Scientist: The target is a YdhG-like domain-containing protein from Clostridia: MGAASVPEYVASLNEEQQRHIRAFIGFMNTEFPQLTNKISFSMPMWLVGKKMNEGYVAISAAKNHFSIHFSDEAFLNGLAESLPACKKGKRCINIKYGDEKSLHVVEESISDFLKLYHS

The starting antibody Fv, numbered sequentially along each chain, is: VH: QVQLVQSGGEVKKPGASVKVSCKASGYTSKRIFISWVRQAPGQGLEWMGWIFLKRGTAKYAQKVQGRVSMTIDTHTSTANMELRSLRSDDTAVYYCAKEQYGPSSPTLSGGLDVWGQGTTVTVSS VL: DVVMTQSPLSLPVTLGQPASISCRSSQSLDDDDDNSLLSWFQQRPGQSPRRLIYKVSNRDSGVPDRFSGSGSGTDFTLKISRVEAEDVGVYYCMQDDHSTPTFGGGTKVEIK

Folding the sequences together gives this model.
């Protein structure tokens, strides 16, 4: 049973998870105000185009880490190589709660990538 | 190779402020965190905070929270640390040190691989 | 904050003999054993600290092979296989939890 909205998703999380997820949502909404943040596949997602196959960024919370998901596999692979302390999933990178430095690096990388893609 | 060059030593009175500068050069990526670490005479190393060079986002040690500000001048690649309401126990050598993240190969960074030369701050009445 | 406790505080050593410095953390540094961000620094008299070891056991470039690091969990060790006169100084361990790094109190290595 997934949340119907992003606020509902965030409200279902514990305090530590909420802090990290809200910080990332704030970053995305500030940097890319033109992108709509909606629930897709039971997680907050930003669609780059009209459909998922045109690109996305998403975030999900797990017990001991949060995952940032990317449609672009080449970008993800390059990002994961820059962050050997972070484990790579199938289409995501996992960031431990409290790993502030890795999150700053990921956010900066997203900003550089998406600005080039949309400019 | 990255180099960190700090501003010169200062003598201050209690209640004043001090600003220590750390100029970074020789880096190829702005994915650098500059940490400030101080060392009182005859004492150990105390981390004070870091600043992310690219964004100017900072985190401060709890002990100095509220008295410290860290900034970056992106034009000159200079990190600045300001400590306010100085006390005699703020007398120390203040170091900057870096951690750098790489884009395309495994980073070998643990933190603080390159250090500045240190800046002596003396607080005396 | 993670508290790092070093022992001994002072370590007098005969030239050519081994030295061993212990560092304990107040909580496990194992997220994975391979990813523990535990570093060792050397500070010679009158100089800035210099990193010797990162990620528990990896020597920085230019660090002599007589220096080695080991450990996991809460217990970490720096060893000098044969102490030389240039090794005099204070040694610090540091953990980095990717947010708030903390240092050990230091171990002063002296030639006796």

Colleague: All structures and binding effects here are computed predictions, not experimental measurements.

Scientist: The first trial is VH Thr57→Ile + VL Asp31→Glu + VL Asp97→Ser. What happens?

Colleague: VH Thr57 rests on target His104, VL Asp31 forms a salt bridge with target Lys96, and VL Asp97 grazes target Gly98. The combination is predicted to be neutral and is not kept. Ile57 still meets His104 and Ser97 brushes Lys96, but Glu31 has no stable contact, so its bridge may be dispensable.

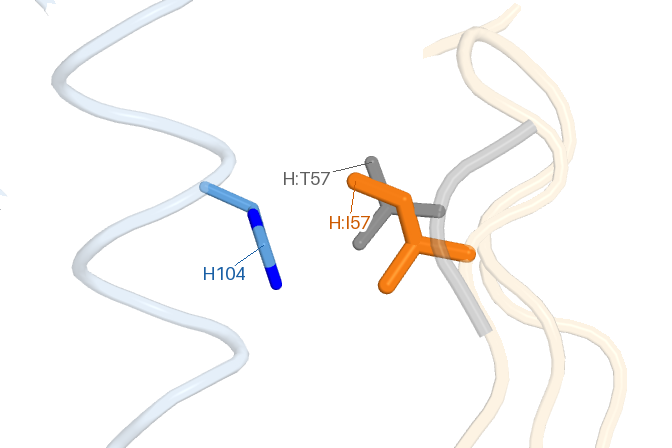
VH Thr57→Ile beside target His104, with the old side chain gray, the new one orange and target residues blue. These views use one predicted model apiece and draw its polar contacts as dashes; the discussion ignores those that don't recur across predictions.

Scientist: What about VH Phe33→Leu + VH Lys59→Arg + VH Tyr101→Val?

Colleague: Phe33 lies against target Lys101, His104 and Val105, Lys59 pairs with target Glu100, and Tyr101 covers target Leu83 and Val105. This set is computed to be strongly unfavorable. No reliable binding pose emerges. Shrinking both aromatics may hollow out the interface, though no mutation can be singled out.

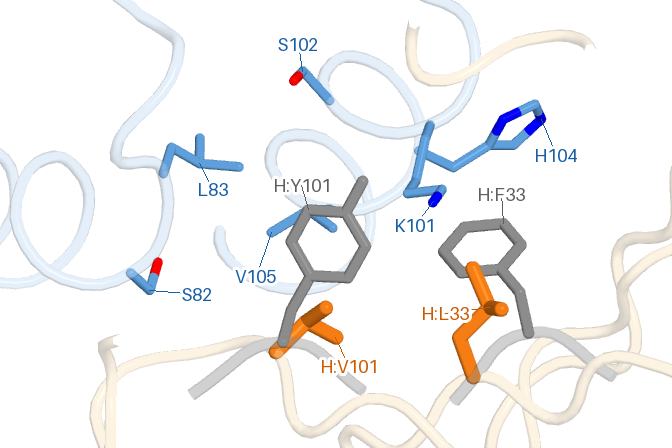
VH Tyr101→Val and VH Phe33→Leu with target Leu83, Lys101, His104 and Val105.

Scientist: And VH Arg55→Tyr + VH Gly102→Leu?

Colleague: Arg55 bridges to target Glu31 and hydrogen-bonds to target Ser111, while Gly102 skims target Ser82. The pair underperforms badly in silico. Its placement on the target is uncertain, so either the lost charge or the added bulk could be responsible.

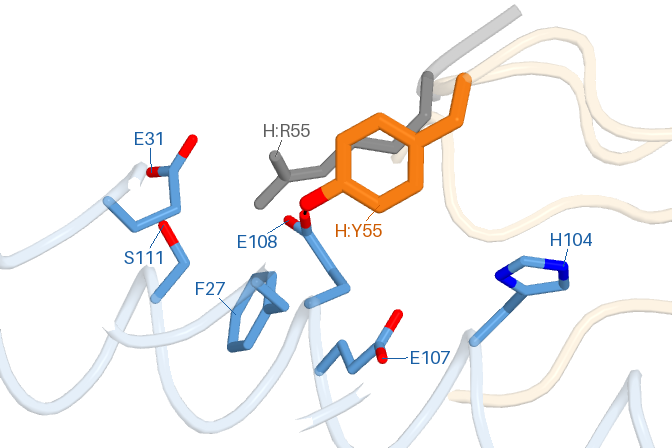
VH Arg55→Tyr with target Phe27, Glu31, Glu108 and Ser111.

Scientist: How does VH Lys59→Tyr fare alone?

Colleague: Lys59 packs against target Glu100 and pairs with its charge. The mutation is predicted to be deleterious. Tyrosine finds no lasting contact, and VL Ser99 loses its hydrogen bond to Glu100. That acid probably favors a positive partner.

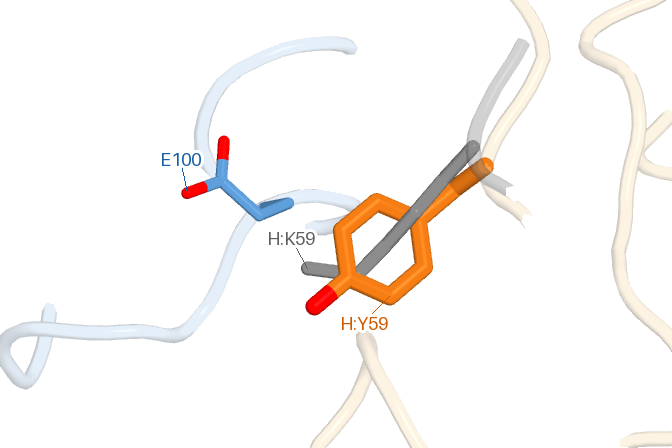
VH Lys59→Tyr near target Glu100.

Scientist: What does VH Arg31→Leu do?

Colleague: Arg31, in CDR-H1, has a salt bridge to target Glu108 and a hydrogen bond to target Ser109. The variant outperforms the parent sequence in silico and replaces it. Leucine packs against Glu108, while VH Arg55 picks up a bridge to that residue. Leucine plausibly suits the glutamate's nonpolar stem, with the charge satisfied from elsewhere.

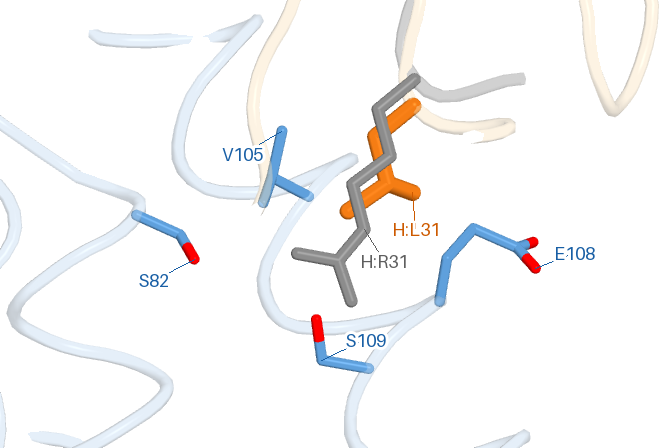
VH Arg31→Leu with target Val105, Glu108 and Ser109.

Scientist: Next is VH Ser35→Thr + VL Asp33→Thr.

Colleague: VH Ser35 has no persistent contact, and VL Asp33 only brushes target Lys87. The predicted effect is neutral, so the parent sequence stays. Thr35 grazes target Lys101 and Thr33 packs against Lys87, but VL Asp32 loses its bridge to Lys87. Gains and losses may cancel.

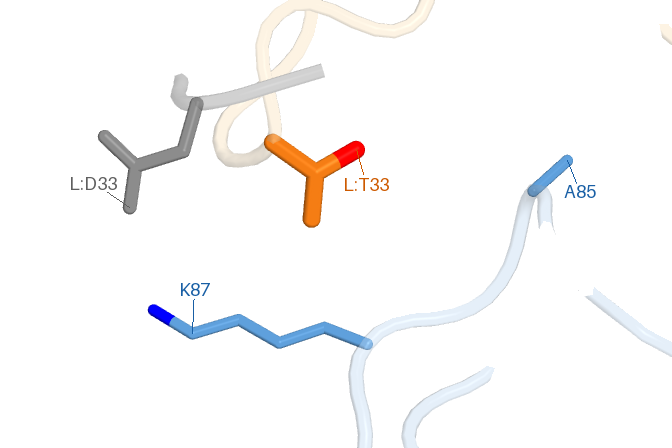
VL Asp33→Thr with target Ala85 and Lys87.

Scientist: What comes of VH Leu108→Val + VL His98→Leu?

Colleague: VH Leu108 makes no consistent contact. VL His98 touches target Ala85 and Asp99, with backbone hydrogen bonds to target Glu100 and Lys101. Together the mutations are predicted to be beneficial, and both carry forward. Val108 reaches target Ser82, Leu98 settles against target Lys96 and Gly98, and VL Asp97 gains a bridge to Lys96. Both CDR3 loops may fit better, but their contributions cannot be separated.

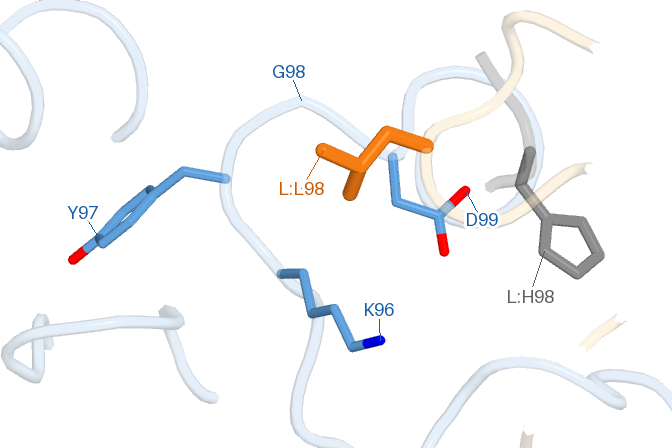
VL His98→Leu, with the old binder laid onto the new pose, beside target Lys96, Tyr97, Gly98 and Asp99.

Scientist: And VL Asp97→Lys + VL Ser99→Trp?

Colleague: Asp97 pairs with target Lys96. Ser99 now hydrogen-bonds to target Asp99 and the backbone of target Glu100 and Lys101. The variant is computed to be highly unfavorable. Lys97 has no stable partner, Trp99 sits over target Gly98 and Asp99, and VL Leu98 loses its packing. Tryptophan may be too large for serine's niche, although the charge reversal could also contribute.

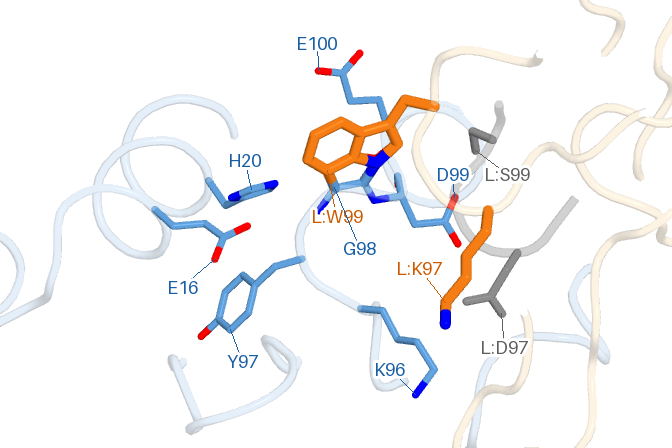
VL Ser99→Trp and VL Asp97→Lys with target Lys96, Gly98, Asp99 and Glu100.

Scientist: What about VL Asp97→Glu?

Colleague: Asp97 holds that bridge to target Lys96. The mutation is predicted to be neutral and is set aside. Glutamate makes the same bridge, so the extra length seems tolerated.

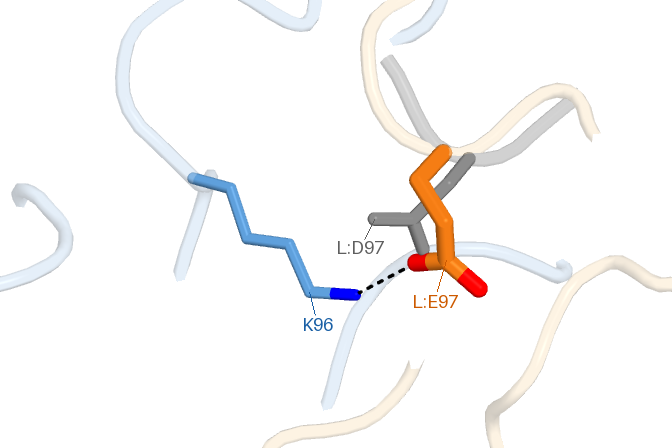
VL Asp97→Glu beside target Lys96.

Scientist: How about VH Glu99→Tyr?

Colleague: Glu99 lies against target Lys101 and forms a salt bridge with it. This variant underperforms in silico. Tyrosine keeps the packing without the bridge, and VH Thr57 slips off target His104. An acid appears to serve this lysine better than a ring does.

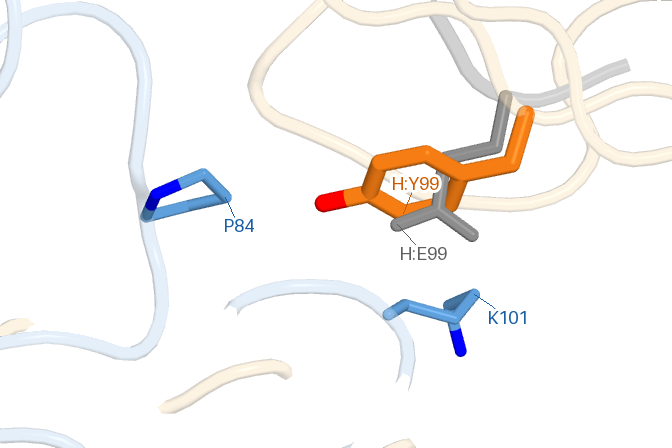
VH Glu99→Tyr with target Pro84 and Lys101.

Scientist: What happens with VL Asp97→Arg?

Colleague: Again the original residue pairs with target Lys96. The computed effect is neutral, leaving the parent sequence in place. Arginine only grazes target Lys96 and Asp99, so the bridge seems optional. This points toward Trp99 as the trouble in the earlier pair, though lysine itself is not tested alone.

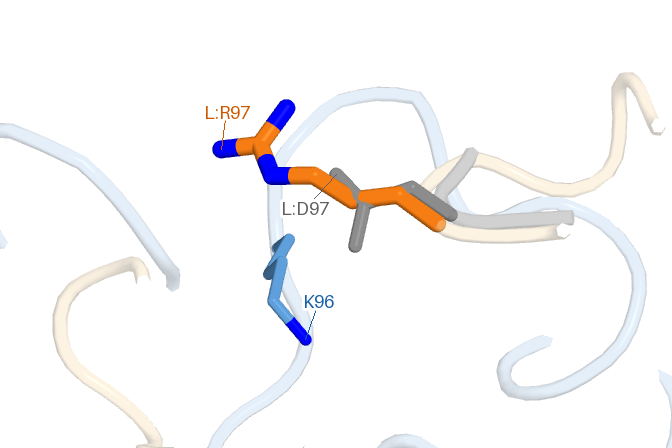
VL Asp97→Arg beside target Lys96.

Scientist: Consider VH Lys54→Ala + VH Gly110→Pro + VL Asp34→Pro.

Colleague: VH Lys54 leans on target Glu108, VH Gly110 skims target Pro84, and VL Asp34 has no regular contact. The set is computed to be favorable and becomes the parent sequence. Ala54 still touches Glu108, and VH Lys30 gains bridges to target Glu108 and Asp112. Pro110 packs against Pro84 as VH Tyr101 and VL Leu37 leave it, while Pro34 makes no lasting contact. The new bridges or stiffer loops could explain the gain, but no mutation is isolated.

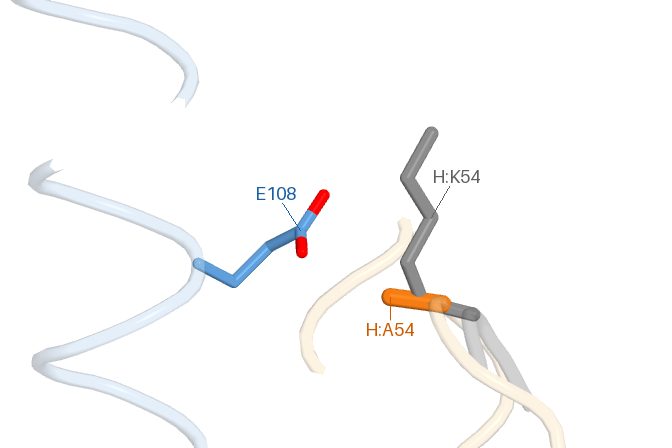
VH Lys54→Ala beside target Glu108.

Scientist: And VL Asn35→Asp + VL Ser36→Ile?

Colleague: Neither original residue stays in touch with the target. The pair is predicted to be neutral and is not adopted. Asp35 packs against target Pro84 with a backbone hydrogen bond, while Ile36 stays unengaged. Other residues also gain contacts around Pro84, but VH Tyr101 leaves target Leu83, perhaps offsetting them.

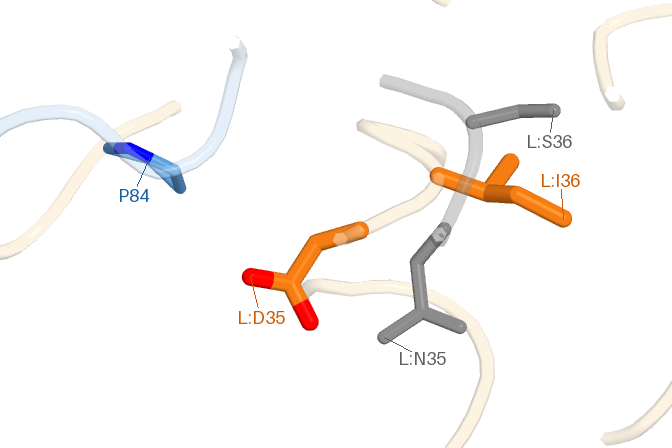
VL Asn35→Asp and VL Ser36→Ile near target Pro84.

Scientist: What does VH Leu31→Pro do?

Colleague: Leu31 rests on target Glu108. Proline here is predicted to be deleterious. It touches target Val105 instead, and neighboring VH Lys30 loses its packing on Glu108 and its bridge to target Asp112. Proline's restricted backbone may distort CDR-H1, so being nonpolar is apparently not enough.

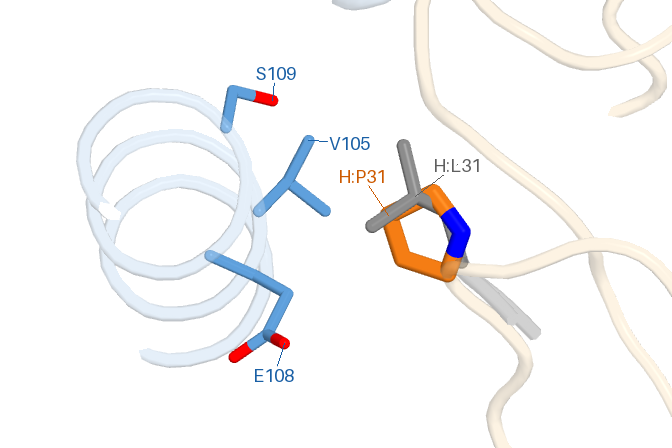
VH Leu31→Pro with target Val105, Glu108 and Ser109.

Scientist: How does VH Trp50→Asp fare?

Colleague: Trp50 spans target Glu100, Lys101 and His104. The variant severely underperforms in silico. Aspartate bridges to Lys101, but the ring's packing is gone, VL Leu98 loses its contacts, and VL Ser99 loses its hydrogen bond to target Asp99. A charge pair probably cannot replace that broad surface.

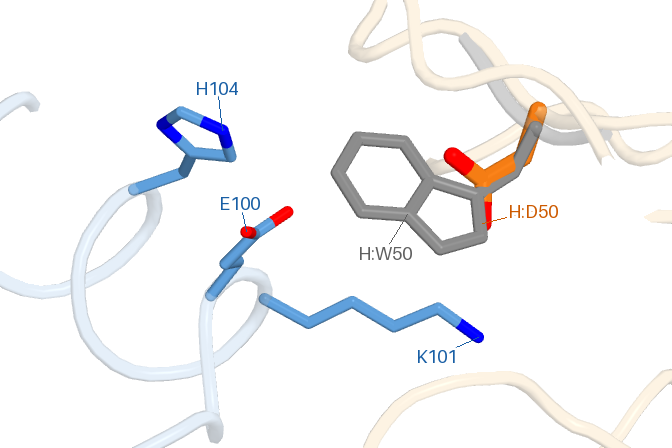
VH Trp50→Asp with target Glu100, Lys101 and His104.

Scientist: Which design comes out best overall?

Colleague: The one carrying VH Arg31→Leu + VH Lys54→Ala + VH Leu108→Val + VH Gly110→Pro + VL Asp34→Pro + VL His98→Leu. It far outperforms the starting design in silico, with a confidently modelled interface. Its sequence is: VH: QVQLVQSGGEVKKPGASVKVSCKASGYTSKLIFISWVRQAPGQGLEWMGWIFLARGTAKYAQKVQGRVSMTIDTHTSTANMELRSLRSDDTAVYYCAKEQYGPSSPTVSPGLDVWGQGTTVTVSS VL: DVVMTQSPLSLPVTLGQPASISCRSSQSLDDDDPNSLLSWFQQRPGQSPRRLIYKVSNRDSGVPDRFSGSGSGTDFTLKISRVEAEDVGVYYCMQDDLSTPTFGGGTKVEIK

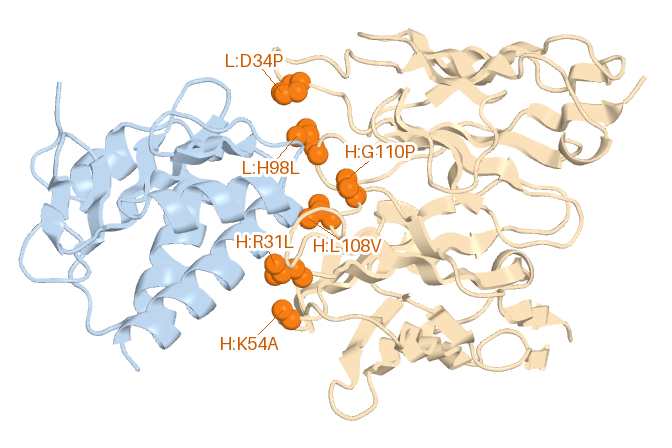
The final complex, with the target pale blue, the binder pale orange and side chains that differ from the start as orange spheres.

Scientist: So what does this target want from a binder?

Colleague: The predictions favor aromatic cover for the target helix bearing Glu100, Lys101, His104, Val105 and Glu108. VH Phe33, Trp50, Phe52 and Tyr101 supply it, with the clearest evidence for Trp50.

Around those rings, they favor complementary charges: VH Lys59 for target Glu100, VH Glu99 and VL Asp96 for target Lys101, and VH Lys30 and Arg55 for the acidic patch of target Glu31, Glu108 and Asp112.

Leucine suits VH position 31. VH Val108 and Pro110 against target Ser82 and Pro84, and VL Leu98 against target Lys96 and Gly98, add nonpolar packing, though they are supported only in combinations. VL position 99 probably needs a small hydrogen-bonding residue, whereas VL position 97 tolerates either charge.

The predictions argue against stripping away the central aromatics, replacing VH Lys59 or Glu99 with tyrosine, putting proline at VH position 31 and, less certainly, adding bulk at VL position 99.